# Nanobody variants against the ribonuclease P protein component

The target was the ribonuclease P protein component from Alphaproteobacteria.

Target sequence: MSLPHLKKRKEFLAANKAPYQARPSVVVQCRARNDETDDMRIGFTATKKTGNAVARNRAKRRMREAARALLPQHGRPGHDYVFIARDATKSCDWQGLLDDVKRALIRLSPKV

Starting nanobody, numbered sequentially along the chain: EVQLLESGGGEVQPGGSLRLSCAASGFSVSTSLLSWYRQAPGKQREWVSTINTGGNTNYAESVKGRFTISRDNAKNTLYLQMSSLRAEDTAVYYCAKIDIIVLGDYDGYSFYWGQGTLVTVKP

Structure prediction before any mutation:
Amino acid sequence: MSLPHLKKRKEFLAANKAPYQARPSVVVQCRARNDETDDMRIGFTATKKTGNAVARNRAKRRMREAARALLPQHGRPGHDYVFIARDATKSCDWQGLLDDVKRALIRLSPKV
Amino acid sequence: EVQLLESGGGEVQPGGSLRLSCAASGFSVSTSLLSWYRQAPGKQREWVSTINTGGNTNYAESVKGRFTISRDNAKNTLYLQMSSLRAEDTAVYYCAKIDIIVLGDYDGYSFYWGQGTLVTVKP
Repeated sequence: MSLPHLKKRKEFLAANKAPYQARPSVVVQCRARNDETDDMRIGFTATKKTGNAVARNRAKRRMREAARALLPQHGRPGHDYVFIARDATKSCDWQGLLDDVKRALIRLSPKV
Repeated sequence: EVQLLESGGGEVQPGGSLRLSCAASGFSVSTSLLSWYRQAPGKQREWVSTINTGGNTNYAESVKGRFTISRDNAKNTLYLQMSSLRAEDTAVYYCAKIDIIVLGDYDGYSFYWGQGTLVTVKP
């Protein structure tokens, strides 16, 4: 049901103009889809400037794990998120990465 | 196939307690990421609590210390024990199963919702 939405990479990339939070270890972007679905779609990206393929995959893995820890409670249904690695993402302290992601998600969620 | 059926809602006085149940079918609660959400009239649906696949629990700040999420693997049922209820807890409560699907550099979080059960805390 929600998987077909992940096939449209162009829609995902449109989030590049969306609100974002730049933290020391990660950049998080968030966009409301306004398509009456509740699914969250999450992309992970790391440019070649952050290292070789091994470093980029480690950074993406670390961001995916942080997202899994935090999006169920801090994410908004019906929104797309893009996590963008920085140089520190692959190797910074784990608790620091979690804190950066949490603060970014809270700032991207308007107060009720 | 995935079905979630909430029950246990009703009217209660301030300070009272209720236990909500969410009977699950088509999947095992023991290996699932499960949440409670609530929606008051005219407001957005808001997160209440989550129990992850490892059994760790988290709560919205507004309910910490008053609500407890749990599951019974033998009965395949998710629970929300609510105590010290307040008027602002009045809402339709929904249980949700969250599936995470990995596709390369993308994850999808799919929500399966129950029908909801109404909790009314009388003034």

All structures and binding effects described here were predicted by computation, and none was measured.

1. The G108I/S110R/F111Y variant was predicted to improve binding greatly over its parent, the starting nanobody. All three mutations lay in the binder's CDR3 loop. Where glycine and serine had only grazed the target, Ile108 and Arg110 packed against target Asp39, with the arginine forming a salt bridge. Tyr111 kept the phenylalanine's contacts with target Met40 and Pro77 and added Asp38. A better match to this acidic loop probably helped, although no single mutation could be credited. This variant became the parent.

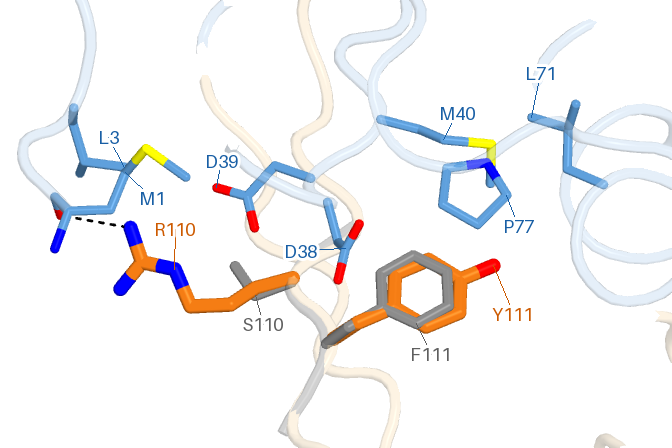
F111Y and S110R near target Asp38, Asp39, Met40 and Pro77, with old side chains gray, new ones orange and target residues blue. The close-ups each come from a single predicted structure, whose polar contacts are dashed; the text follows the consensus of the predictions, so the two can differ.

2. In modelled binding, the D105S variant was essentially unchanged. In CDR3, Asp105 had formed a salt bridge with target Lys60 and a backbone hydrogen bond with Phe44, whereas serine merely brushed Gly43 and Phe44. The aspartate's interactions apparently contributed little net benefit. The parent was kept.

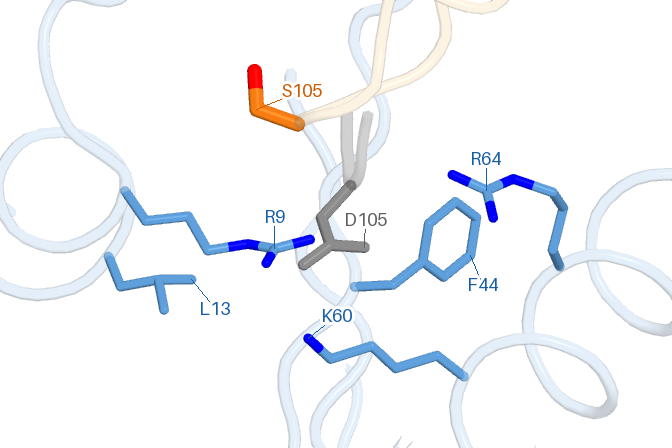
D105S near target Phe44, Lys60 and Arg64.

3. Adding I100R to the binder was expected to make binding tighter. Like the isoleucine, this CDR3 arginine lay against target Arg68, but it also brought positive charge close to both Arg64 and Arg68. Such an arrangement is ordinarily repulsive, so the local contacts did not explain the gain. Elsewhere, binder Tyr109 gained contact with target Pro72. The mutation was carried forward.

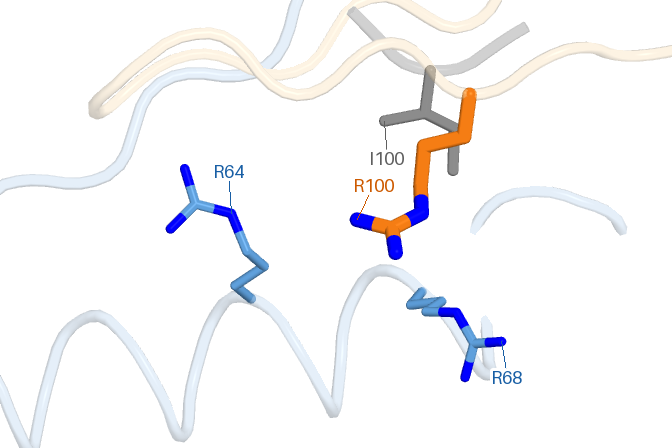
I100R beside target Arg64 and Arg68.

4. The computed effect of V102I/Y106L/Y109W was to reduce binding. Within CDR3, position 102 remained peripheral, while Leu106 lost the tyrosine's hydrogen bond to target Arg9 and gained packing against Arg41 and Ile42. Trp109 kept the contacts of the tyrosine it replaced and also reached target Arg68. This variant alone could not show which mutation was responsible, and none was retained.

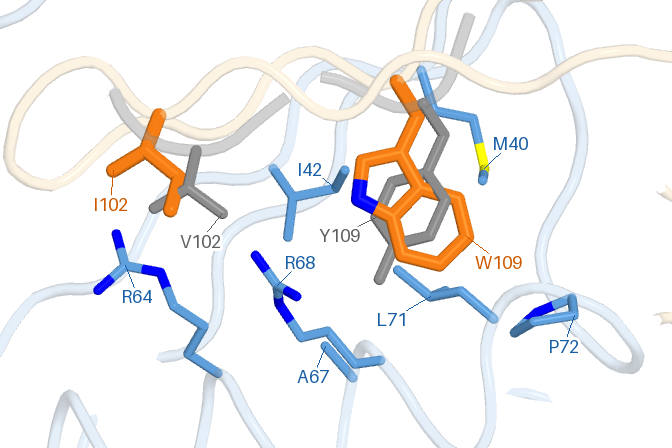
Y109W and V102I near target Met40, Ile42, Arg64, Arg68 and Leu71.

5. In predicted binding, the L33Y/S35I/D105Y variant was severely impaired. In the parent, CDR1 residue Leu33 had rested on target Pro72, with Ser35 just within reach, and Asp105 had paired with target Lys60. All three replacements were bulkier, but the variant yielded no reliable bound structure from which to trace the cause. It was set aside.

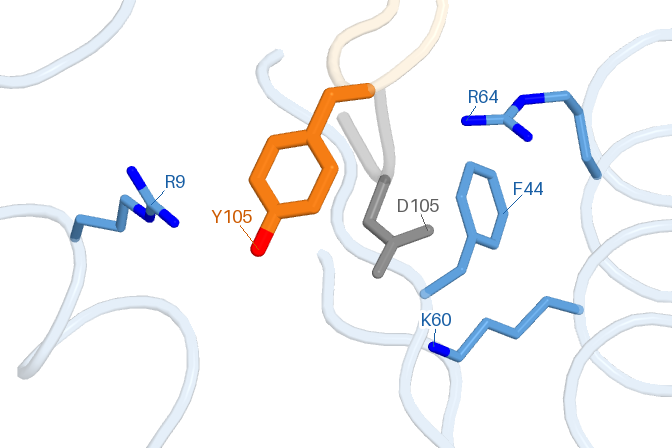
D105Y near target Phe44, Lys60 and Arg64, with the variant superimposed on the parent's pose.

6. Introducing Y109W alone was expected to weaken binding. Tryptophan preserved the backbone hydrogen bond to target Met40 and the packing against Met40, Ile42, Leu71 and Pro72, and it extended to Ala67 and Arg68. However, binder Asn58 and Leu103 lost contact with target Gln73 and Leu3, respectively. The larger ring may have been accommodated at the expense of the fit elsewhere. Tyr109 stayed.

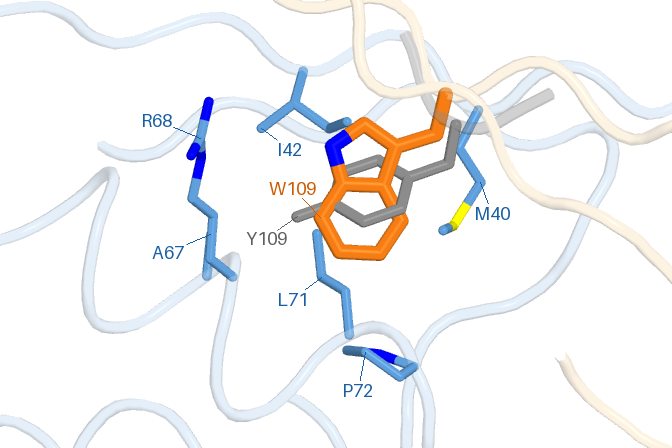
Y109W among target Met40, Ile42, Ala67, Arg68, Leu71 and Pro72.

7. The D107E mutation did essentially nothing to computed binding. Glutamate reproduced this CDR3 aspartate's salt bridge to target Arg64, its backbone hydrogen bond with Ile42 and its packing against Ile42, Phe44 and Arg64. The site appeared to accept an acidic side chain of either length, and the parent was unchanged.

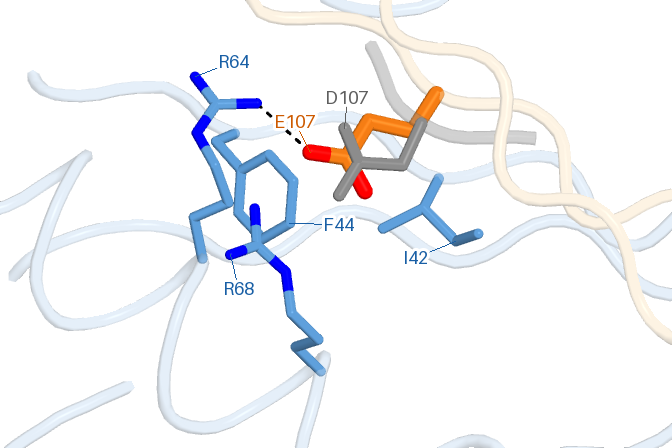
D107E near target Ile42, Phe44 and Arg64.

8. Modelled binding was impaired in the Y111P variant. Tyr111 had spanned target Asp38, Met40 and Pro77, but proline reached only Asp38. Losing the aromatic ring's cover over two nonpolar residues was a likely cost, and proline may also have constrained the CDR3 backbone. The tyrosine was retained.

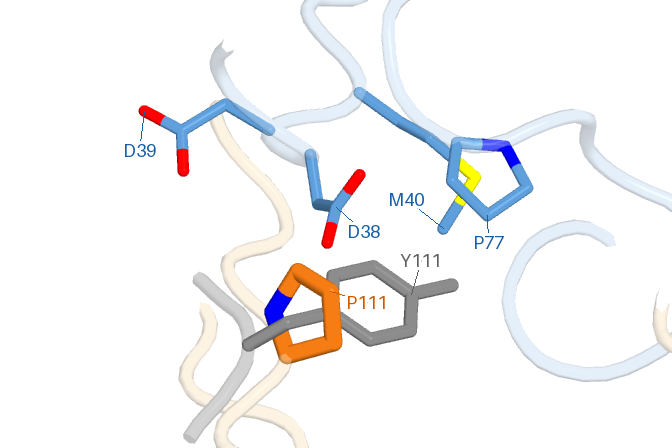
Y111P near target Asp38, Met40 and Pro77.

9. Adding R100W was predicted to make binding far weaker. Tryptophan removed the close approach of like charges, kept contact with target Arg68 and spread onto Ala67 and Leu71 in the same helix. These seemingly favorable changes did not account for the loss. Arg100 remained in the parent.

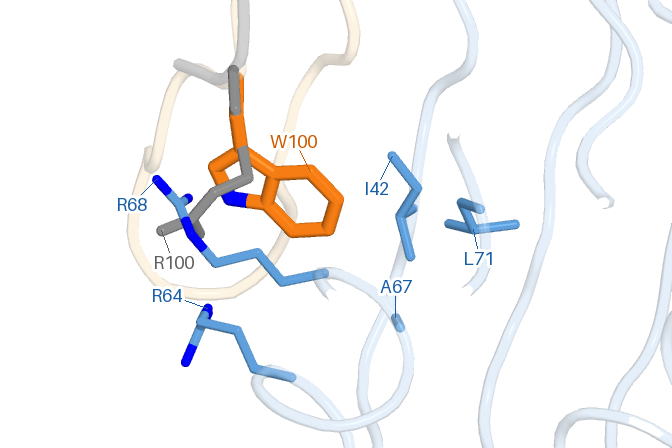
R100W near target Arg64, Ala67, Arg68 and Leu71.

10. Relative to the parent, Y111W sharply reduced predicted binding. Tryptophan still lay against target Met40 and Pro77, but neither it nor the binder's framework residue Trp113 packed against Asp38 any longer. Binder Tyr37 and Asn58 also lost contacts. The larger ring probably disturbed the surrounding fit, and it was not adopted.

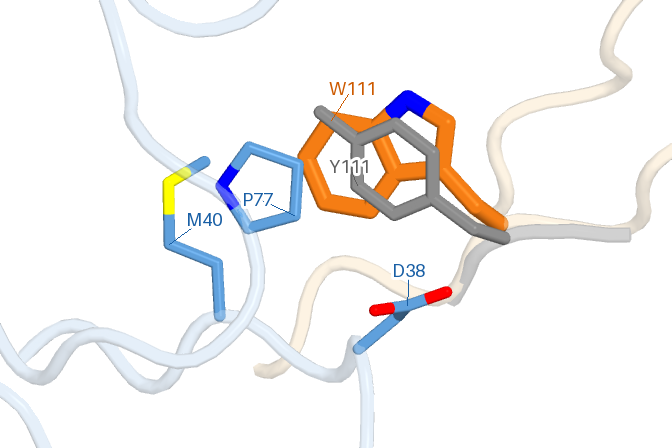
Y111W beside target Asp38, Met40 and Pro77.

11. In computed binding, the N58H variant was improved. Asn58, in CDR2, had packed against target Gln73, and histidine kept that contact while adding a hydrogen bond to the same residue. The imidazole ring plausibly placed a polar atom better than the shorter amide had. This variant became the parent.

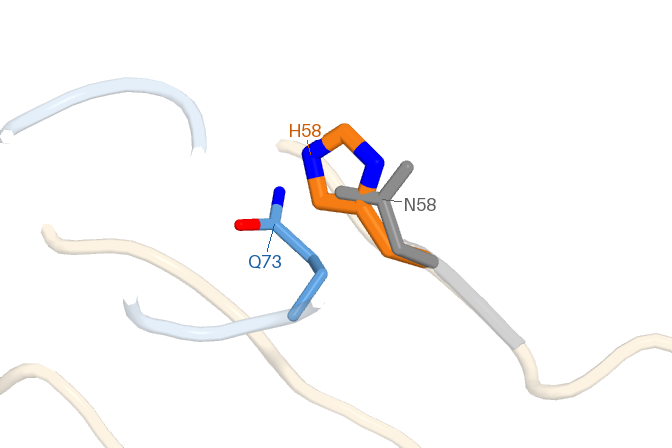
N58H beside target Gln73.

12. Introducing L103V/G104Q/Y111H was expected to make binding much weaker. In CDR3, the shorter Val103 lost the leucine's contact with target Leu3, while Gln104 preserved the backbone hydrogen bond to target Arg64. His111 held target Met40 and Pro77 but gave up Asp38, as tryptophan had. Either loss could have contributed, and the parent was kept.

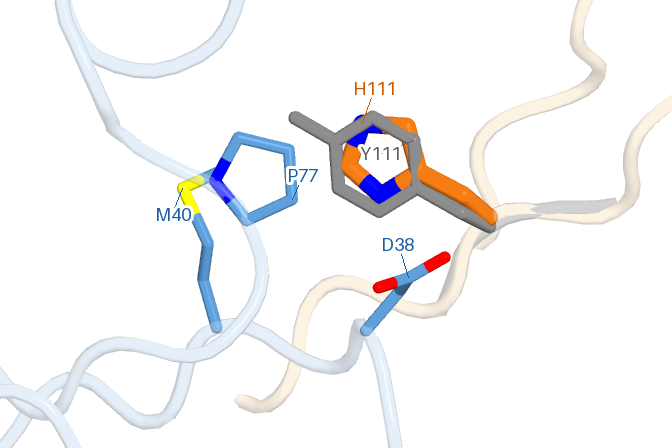
Y111H near target Asp38, Met40 and Pro77.

13. The modelled effect of Y109R was a large reduction in binding. Arginine kept the backbone hydrogen bond to target Met40 and the packing against Met40 and Ile42, but exchanged Leu71 for Pro72. The nanobody shifted on the target, and its His58 lost the hydrogen bond to target Gln73. A flexible, charged side chain seemed poorly suited to this hydrophobic patch, and Tyr109 stayed.

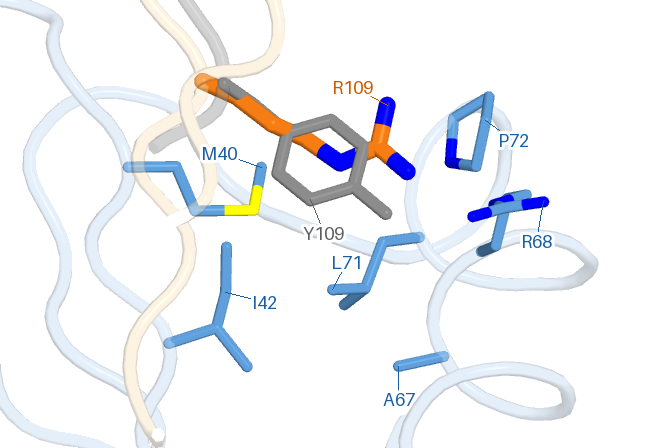
Y109R among target Met40, Ile42, Leu71 and Pro72.

14. Predicted binding was greatly impaired in the R110N variant. Arg110 had packed against target Asp39 and formed a salt bridge that a short, neutral asparagine could not supply. This was a plausible cause, although no dependable bound structure was available to check it. The mutation was dropped.

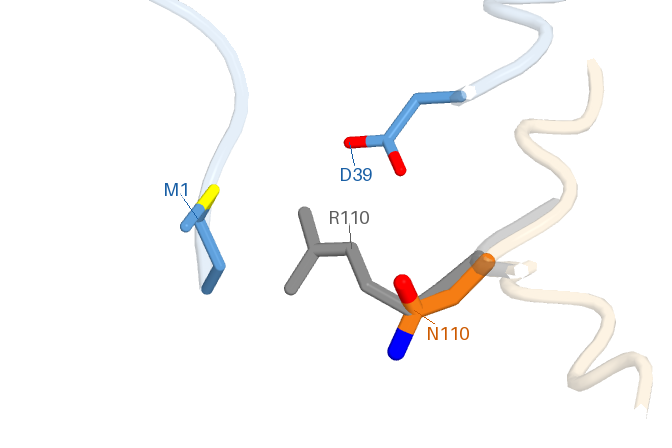
R110N near target Met1 and Asp39, with the variant overlaid on the parent's pose.

15. Adding S35Y was expected to weaken binding greatly. The small CDR1 serine had only skimmed target Pro72, and tyrosine found no consistent partner on the target. Binder Tyr37 lost its contact with target Pro77, and binder His58 its hydrogen bond to Gln73, suggesting that the added bulk disrupted neighboring interactions. Ser35 was retained.

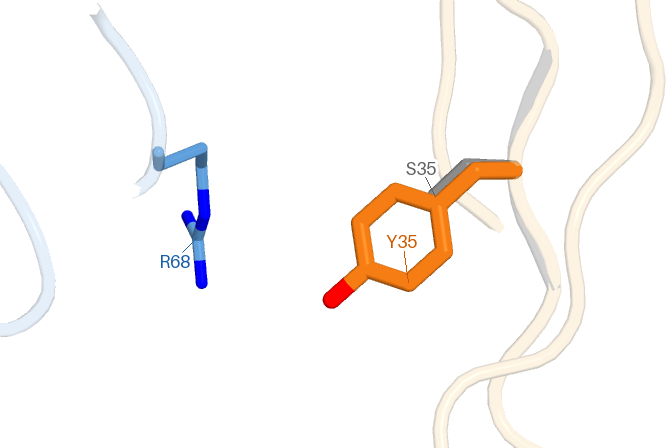
S35Y with target Arg68, the parent being superimposed on the variant's pose.

16. The Y106A mutation made essentially no difference to predicted binding. In the parent, this CDR3 tyrosine had rested on target Leu3, whereas alanine made only glancing contact with Ile42 and Arg64. The ring's partners had varied between successive parents, consistent with a loosely held, dispensable side chain. The parent was kept.

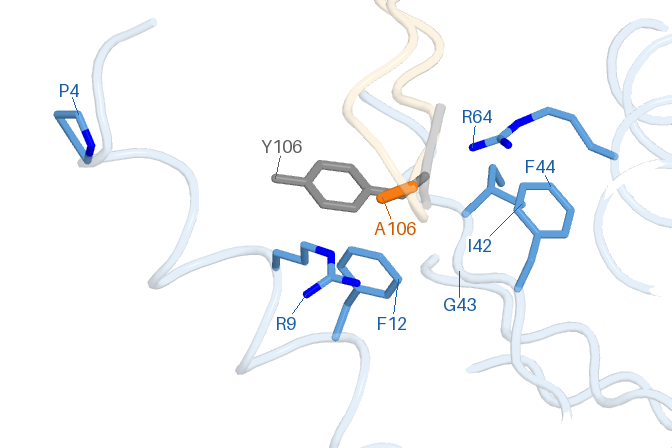
Y106A near target Arg9, Phe12, Ile42 and Arg64.

17. In modelled binding, the R110Y variant was severely impaired. Tyrosine offered bulk but no positive charge to replace the arginine's pairing with target Asp39, and the variant could not be placed reliably on the target. Together with R110N, this suggested a need for a long cationic side chain. Arg110 stayed.

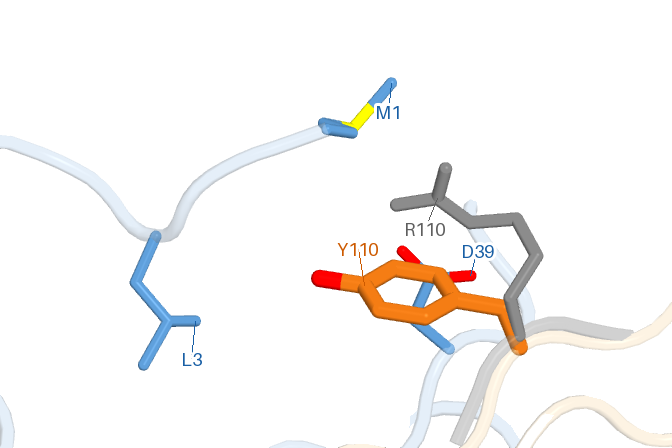
R110Y near target Met1, Leu3 and Asp39, with the variant overlaid on the parent's pose.

The best design overall was variant 11, which carried N58H, I100R, G108I, S110R and F111Y. Its interface was modelled with confidence, and it was predicted to bind far better than the starting nanobody.

Final sequence: EVQLLESGGGEVQPGGSLRLSCAASGFSVSTSLLSWYRQAPGKQREWVSTINTGGNTHYAESVKGRFTISRDNAKNTLYLQMSSLRAEDTAVYYCAKIDRIVLGDYDIYRYYWGQGTLVTVKP

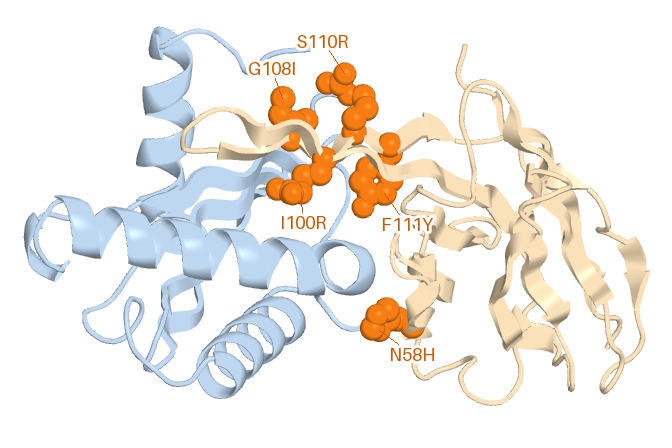
The final complex, with the target pale blue, the binder pale orange and side chains that differ from the start as orange spheres.

The predictions favored an interface carried by CDR3, with binder positions 107 and 109 hydrogen-bonding through their backbones to the target strand at Ile42 and Met40. The preferred side chains were tyrosine at 109 for the hydrophobic patch of target Met40, Ile42 and Leu71, arginine at 110 for target Asp39, and tyrosine at 111 for target Asp38, Met40 and Pro77. Either acidic residue served at 107, opposite target Arg64. Histidine was favored at 58, where it hydrogen-bonded to target Gln73, and arginine at 100, despite the nearby positive charges. Binder Ile108 was never tested alone, while positions 105 and 106 tolerated smaller residues.

The predictions argued against tryptophan at binder positions 100, 109 and 111, arginine at 109, proline at 111, neutral replacements at 110 and added bulk at 35. On this target, a larger side chain that touched more residues was no guarantee of better predicted binding.